# Reading a minibinder interface on Mobile mystery protein A

A tryptophan sits in a helix of Mobile mystery protein A, from Bacteroidota, at a site it shares with a largely hydrophobic strand. A 65-residue minibinder starts out with its own strand paired against that one and a helix on either side. All structures and binding effects here are inferred by computation, not observed.

Target, possibly one domain of the protein: MRNKQKLLIEQLDQKLQPFSKTRKVLVPERGWINTIRTSLNMTMAQLGAKLNITRQGVKRIENSEANGTITLNSLKDVANAIDLKLVYALVPLNGTINDLIQIKAEKLARKIVLRTNQNMKLEDQGIGDEKIAKTIKELASEIKREMKKSLWD

Starting binder: SDADDAILALLAAALSSDGEDDDDDDDIVVVILFIPKGISPNADLDKYGLPPETKKTVRDILAAV

Co-folded model of the target and the binder:
């Protein structure tokens, strides 16, 4: 069970690895559709004909991409109309999904251990710094192994 | 084709840019790419004039999708 989930995360990270350099790609200010169309020296009317819409429909589509309201289906339709493939991915900003999970597990473990130890210090029963760090590491490993839903709270 | 070359040049330019809009408090970002249809990951990308690092990235993406 735990090994199956670890394998799935490893497989996901392998699939995402080609996109690691793309996470800093900026969508052009006027959007990909406008940039690609103009780079191909294509008019809005010509693109509209390929989509079976008017020139003004193309202008609306390009504006909707630029302002972030465009749908994935509209992006796919435009890509197909000009023989391109739309590719999108959710990519960790830094590192891998495995790294993201590790960071979240450590953050949660630290919160739990430090809160508990603070309560024990108020009762004059706290533990020292080296044992705190060991306890955080051990709890983070358990949290990650179990993949508890509270990881994402 | 000239259209494919233009699209790959745009992709290469986008992959080479330093993004200034680091949206940056997020743990995950959305990447959106338009890629020419019908280009095999094993195709001769040398004719498109792409930098070597960009060719590797394009091959990896084509193989992943």
């Amino acid at each position: 069970m735990r090994n199956k989930q670890k394998l799935l995360i490893e497989q996901l990270d392998q699939k995402l690895q080609p996109f690691s350099k793309t996470r800093k790609v900026l969508v052009p200010e006027r959007g990909w559709i406008n940039t690609i169309r103009t780079s191909l020296n294509m008019t809005m009317a010509q693109l509209g004909a390929k989509l079976n819409i008017t020139r003004q429909g193309v202008k609306r589509i390009e504006n909707s991409e630029a302002n972030g309201t465009i749908t994935l289906n509209s992006l796919k339709d435009v890509a197909n109309a000009i023989d391109l493939k739309l590719v999108y991915a959710l990519v960790p900003l830094n590192g891998t999904i495995n790294d993201l999970i590790q960071i979240k597990a450590e953050k949660l473990a630290r919160k739990i251990v430090l809160r508990t130890n603070q309560n024990m210090k108020l009762e004059d029963q706290g533990i020292g710094d080296e044992k705190i760090a060991k306890t955080i590491k051990e709890l983070a490993s358990e949290i990650k192994r179990e993949m508890k839903k509270s990881l994402w709270d | 084709s000239d259209a494919d070359d233009a699209i790959l040049a745009l992709l290469a330019a986008a992959l080479s840019s330093d993004g200034e809009d680091d949206d940056d408090d997020d743990d995950i970002v959305v990447v959106i790419l338009f890629i020419p249809k019908g280009i095999s990951p094993n195709a001769d990308l040398d004719k498109y004039g792409l930098p070597p690092e960009t060719k590797k990235t394009v091959r990896d993406i084509l193989a992943a999708v």

Each variant is built on the baseline, the best design so far, and compared with it. Substitutions always refer to the binder.

## 1. D22→P + I28→F + V30→R

This trio is predicted to strengthen binding and becomes the baseline. On the binder's strand, F28 keeps the isoleucine's contacts with target L90, V91 and L100 and extends to P92 and I97, while R30 adds target Y88 to the valine's contact with L90. In the loop, P22 meets target L93, where aspartate had no steady partner. Broader nonpolar packing may explain the gain, though no single substitution can claim it.

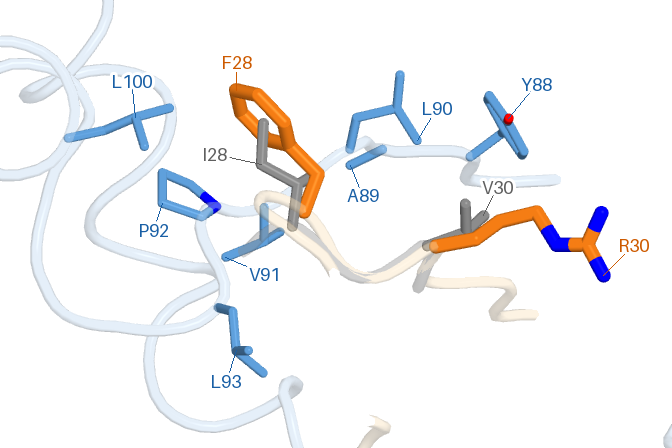
I28→F and V30→R beside target Y88, L90, P92 and L100, with old side chains gray, new ones orange and target residues blue. Here and below, any dashes link polar atoms that lie close in one sampled model; the text goes by what most predictions agree on, which may be fewer bonds.

## 2. S17→G

Predicted binding is essentially unchanged, so the baseline stays. Binder S17 only grazes target K24 and L26, and glycine still grazes K24. This loop side chain appears to contribute little at this stage.

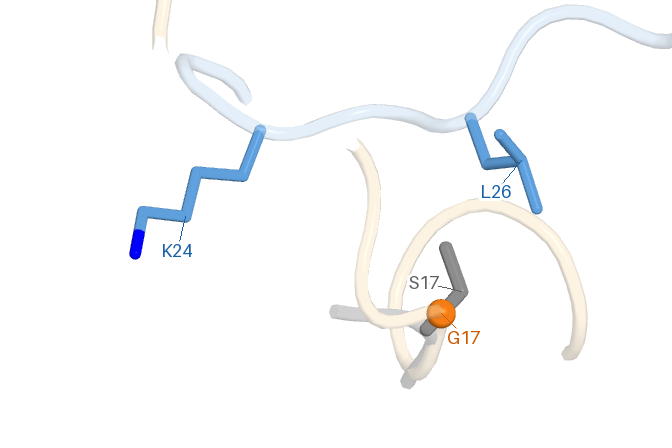
S17→G near target K24 and L26.

## 3. D18→N + D24→E + I35→V

These substitutions leave predicted binding about level and are not kept. Binder position 18 has no steady partner either way, and position 24 still just brushes target L93. V35 preserves the isoleucine's backbone hydrogen bond to target K85 and its packing on V87, adding some packing on K85.

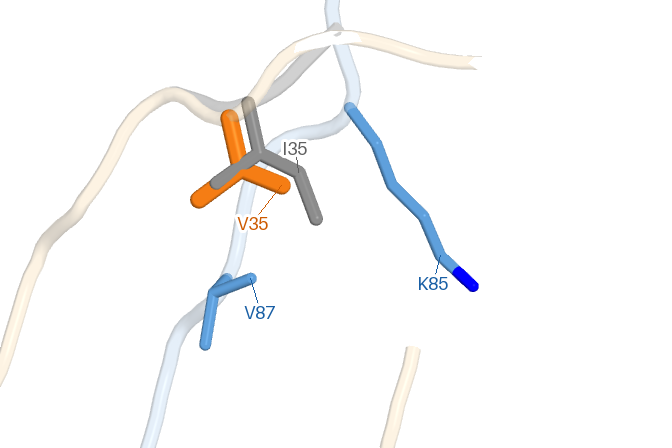
I35→V next to target K85 and V87.

## 4. S17→G + I35→V

No real change in binding is predicted, and the baseline holds. Binder G17 remains at the fringe near target K24, and V35 again sits against target K85 and V87. Valine and isoleucine are both β-branched and comfortable in strands, which may make them interchangeable here.

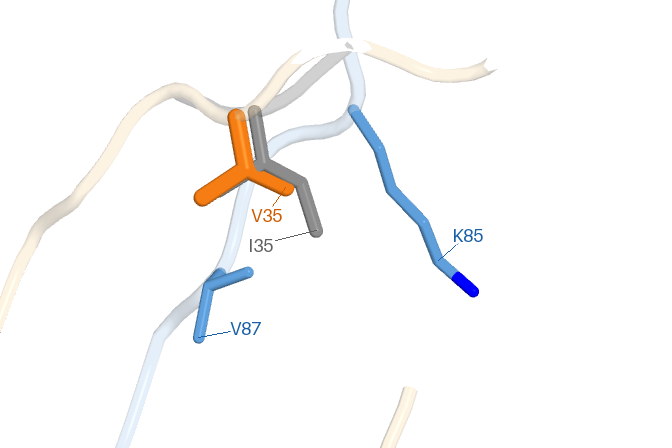
I35→V with target K85 and V87.

## 5. D21→E + R30→V

The pair is predicted to leave binding much as it is, and is set aside. Binder E21 forms the same salt bridge to target K24 as aspartate did. V30 keeps target L90 but loses Y88, hinting that the arginine was not the main source of the gain in variant 1.

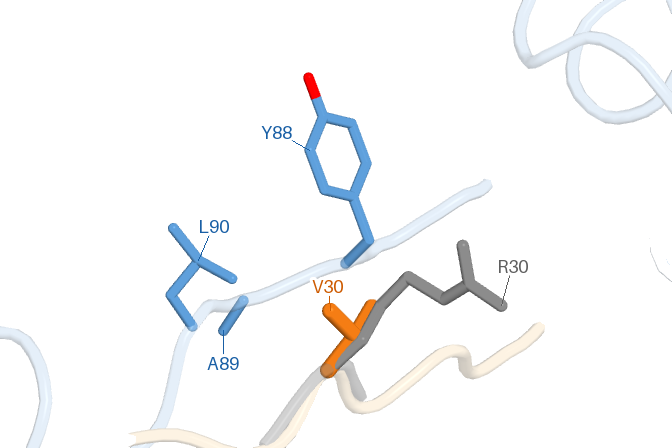
R30→V across from target Y88, A89 and L90.

## 6. A9→Q + I35→V

Together these are predicted to strengthen binding, and both enter the baseline. The contacts do not explain why. Binder position 9, in the first helix, has no steady target partner before or after, and V35 repeats the isoleucine's contacts with target K85 and V87. The earlier neutral variants with V35 point toward Q9, but it is never tested alone.

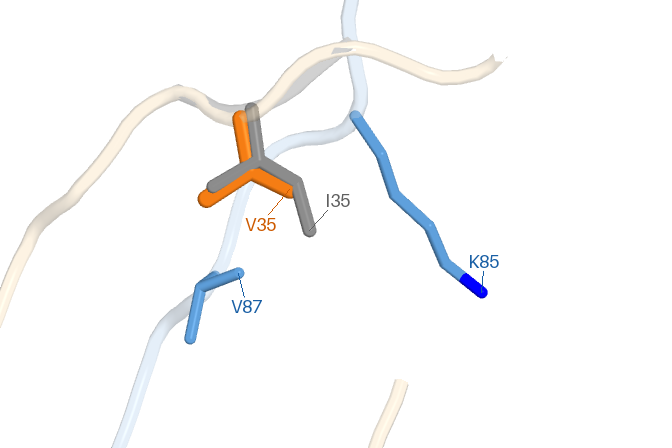
I35→V alongside target K85 and V87.

## 7. L10→E + V35→P + I61→T

This combination is predicted to weaken binding severely and is dropped. No reliable bound arrangement emerges, so only the old contacts offer clues. Binder L10 lay against target T35 and I36, and I61 against target F19; both become more polar. Proline also lacks the backbone NH that strand pairing uses, which could disrupt binder position 35's bond to target K85.

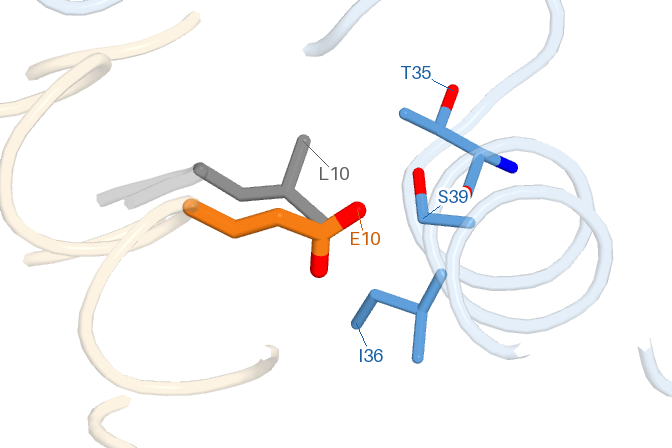
L10→E near target T35, I36 and S39, with the variant overlaid on the earlier design's pose.

## 8. D18→P + L33→M + A64→R

Binding is predicted to weaken, so the baseline is retained. Binder M33 keeps the backbone bond to target V87 and adds packing on T22, V25, W32 and V87, while binder P18 merely skims target L26. R64, in the second helix, keeps target P18 but loses the alanine's contact with F19. Binder D21 also loses its salt bridge to target K24. Extra contacts at one position need not improve the whole.

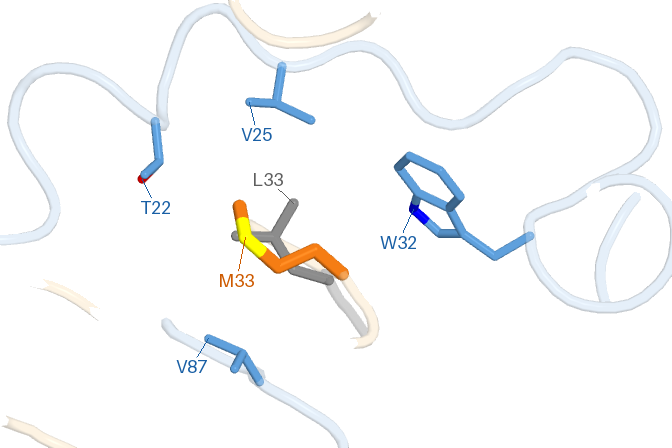
L33→M among target T22, V25, W32 and V87.

## 9. A14→G + E20→P

Stronger binding is predicted, and this becomes the baseline. Binder P20 rests on target K24 and L26, where glutamate had no steady contact. G14 gives up the alanine's contact with target W32, but binder I7 and L10 now reach that ring. Proline may steady the loop while the first helix resettles, outweighing losses that include binder D21's salt bridge to target K24.

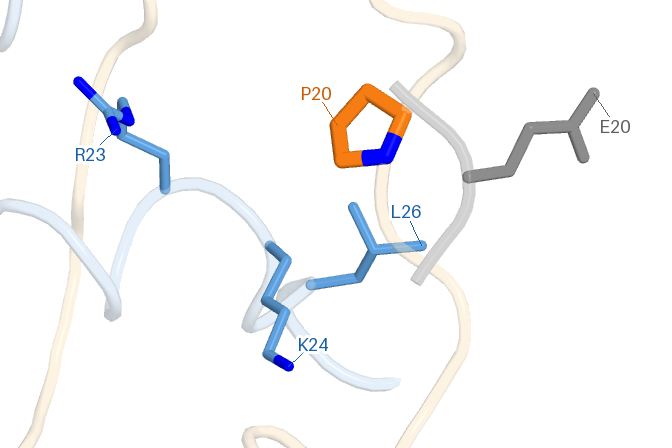
E20→P by target R23, K24 and L26, with the old binder overlaid on the new pose.

## 10. D24→Y

This single substitution is predicted to strengthen binding and is carried forward. Aspartate in the binder's loop hardly reached target L93, whereas tyrosine packs against it. An aromatic ring plausibly suits a leucine better than a carboxylate does, consistent with the lack of gain in variant 3, which put glutamate here.

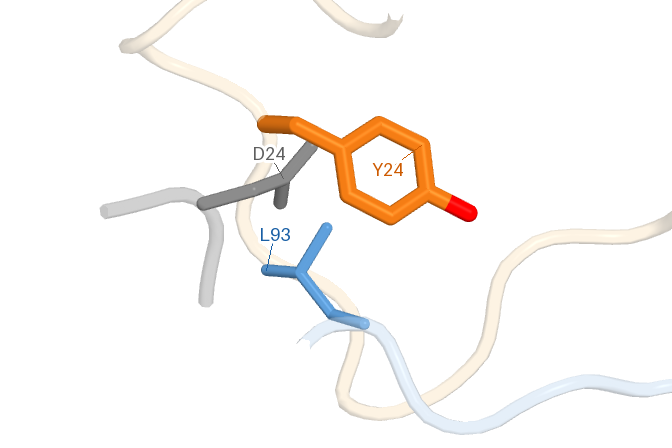
D24→Y beside target L93.

## 11. D27→N + L33→Y

The pair is predicted to weaken binding sharply and is discarded. Binder N27 trades the salt bridge to target K104 for a hydrogen bond. Y33 reaches target F19, W32 and V87 but loses the leucine's contact with V25, and the binder's loop lets go of target K24 and L26. Either the lost charge or the bulkier ring could be responsible.

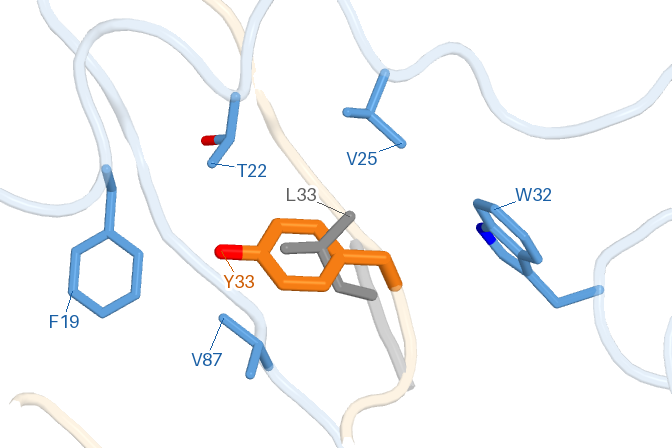
L33→Y amid target F19, T22, V25, W32 and V87.

## 12. P20→Q

Glutamine here is predicted to weaken binding, so proline stays. Binder P20's contact with target L26 disappears, as does the hydrogen bond from binder S17 to the backbone of target K24. This isolated change supports a role for the proline, probably through both packing and loop shape.

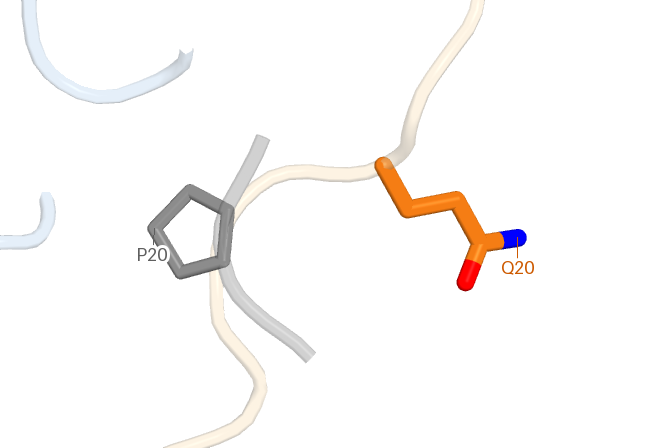
P20→Q, with the old binder overlaid on the new pose and no target residue close enough to draw.

## 13. D4→T + V31→D

These two are predicted to weaken binding and are not adopted. Binder position 4 stays peripheral, near target L84. In mid-strand, D31 gains hydrogen bonds to target T22 and the backbone of R23, but surrenders the valine's packing on A89 and V91. The new bonds may not repay the cost of putting a charge in a nonpolar spot.

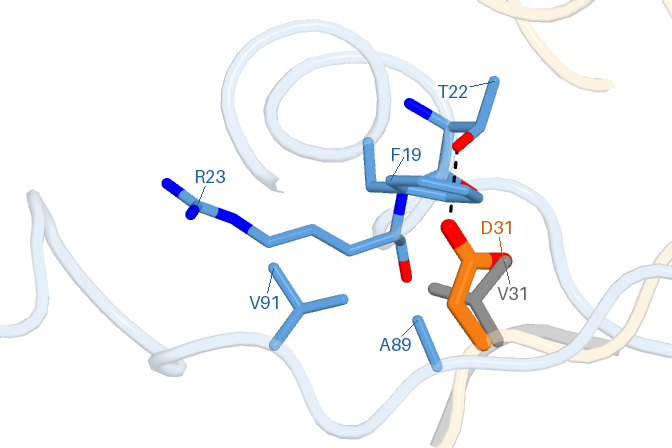
V31→D among target T22, R23, A89 and V91.

## 14. V35→E

On its own, this is predicted to weaken binding greatly, and valine is retained. Binder E35 keeps the valine's contacts with target K85 and V87 and even adds a salt bridge to K85. Elsewhere, binder V65 loses target F19 and binder S17 loses its bond to target K24. These shifts hardly account for so large a drop, but a carboxylate may be poorly accommodated beside target V87, and glutamate favors strands less than valine or isoleucine does.

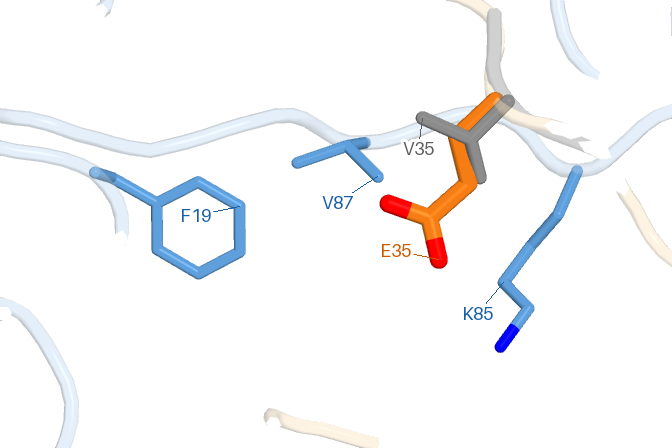
V35→E near target F19, K85 and V87.

## 15. L10→I + L33→G + K37→M

A large loss of binding is predicted, leaving the baseline in place. Binder I10 keeps target W32 but loses T35, and M37 matches the lysine's packing on target D83 and L84. G33 holds the backbone bond to target V87 but has no side chain to cover T22 and V25. That gap, along with a more flexible strand, is a likely contributor.

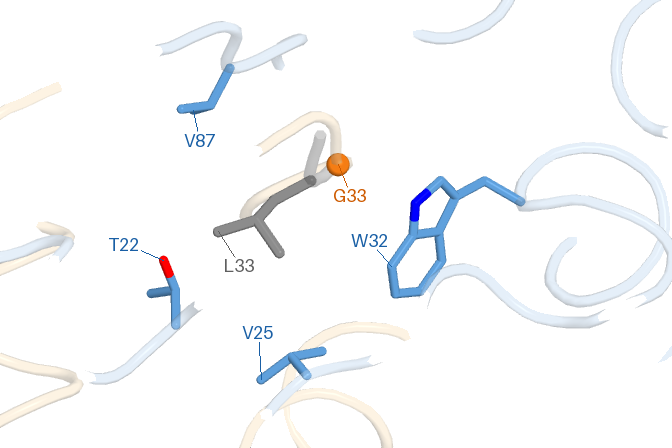
L33→G facing target T22, V25, W32 and V87.

## 16. D2→E + P20→E + T54→I

This set is predicted to weaken binding and is left behind. Binder position 2 still just skirts target L40, and position 54 has no steady partner either way. E20 loses the proline's contact with target L26, and binder S17's bond to target K24 goes too. The echo of variant 12 makes the missing proline the main suspect.

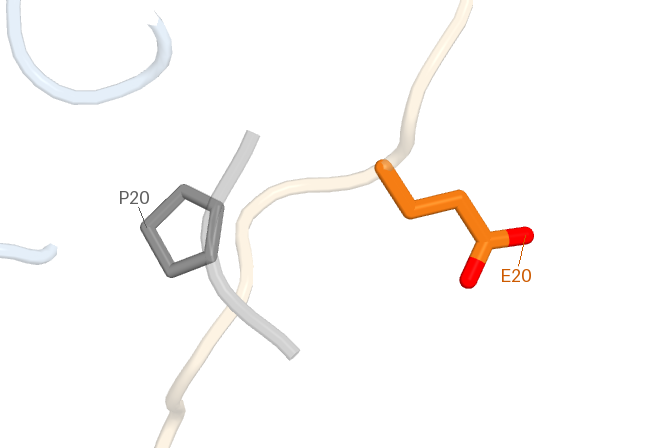
P20→E, with the old binder overlaid on the new pose and no target residue within drawing range.

## 17. L33→K + F34→L

Predicted binding falls steeply, and the pair is rejected. No dependable pose is found. In the baseline, binder L33 covers target T22 and V25, while F34 nestles among target W32, I33, I36, L75, A79, L84 and L86. Adding a charge at the first position and shrinking the second probably undermines this hydrophobic core, though their effects cannot be separated.

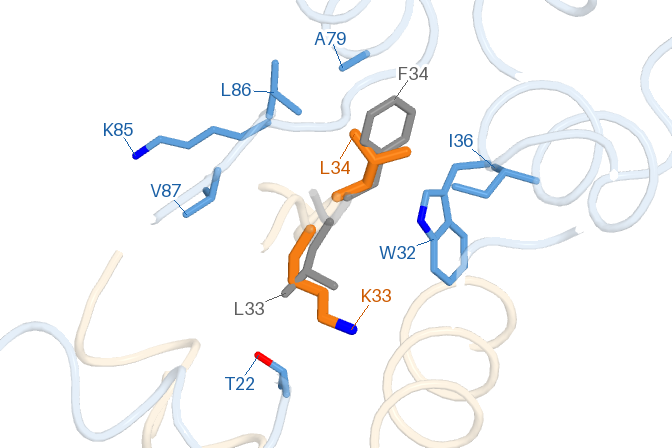
L33→K and F34→L surrounded by target T22, W32, I36, A79, L86 and V87.

## What the target wants

The best design is variant 10, which has a confidently modelled interface and is predicted to bind far more strongly than the start. It carries A9→Q + A14→G + E20→P + D22→P + D24→Y + I28→F + V30→R + I35→V.

Final binder: SDADDAILQLLAAGLSSDGPDPDYDDDFVRVILFVPKGISPNADLDKYGLPPETKKTVRDILAAV

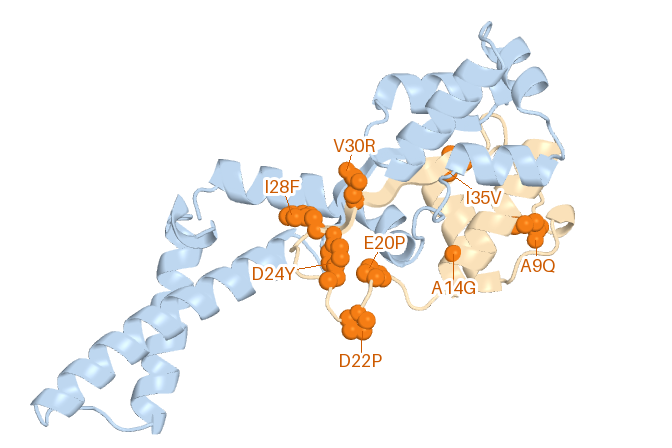
The final complex, with the target pale blue, the binder pale orange and side chains that differ from the start as orange spheres.

The predictions favor a binder strand that pairs with target K85, V87, A89 and V91 through its backbone and carries mostly hydrophobic side chains. On the binder, that means F34 in the pocket by target W32, leucine at 33, valine at 31, and valine or isoleucine at 35. F28 covers the patch around target L90 and L100, while position 30 accepts arginine or valine.

In the binder's loop, the best-isolated preferences are proline at 20, against target L26, and tyrosine at 24, against target L93. Binder D27's salt bridge to target K104 seems worth keeping, as does the nonpolar helix packing of binder I7 and L10 on target W32 and of binder I61 and A64 on target F19.

The predictions disfavor glutamate at binder position 35, even with a salt bridge on offer. Charges at binder 31 or 33, proline at 35 and other replacements for L33 also look risky, although each is tested only alongside other substitutions.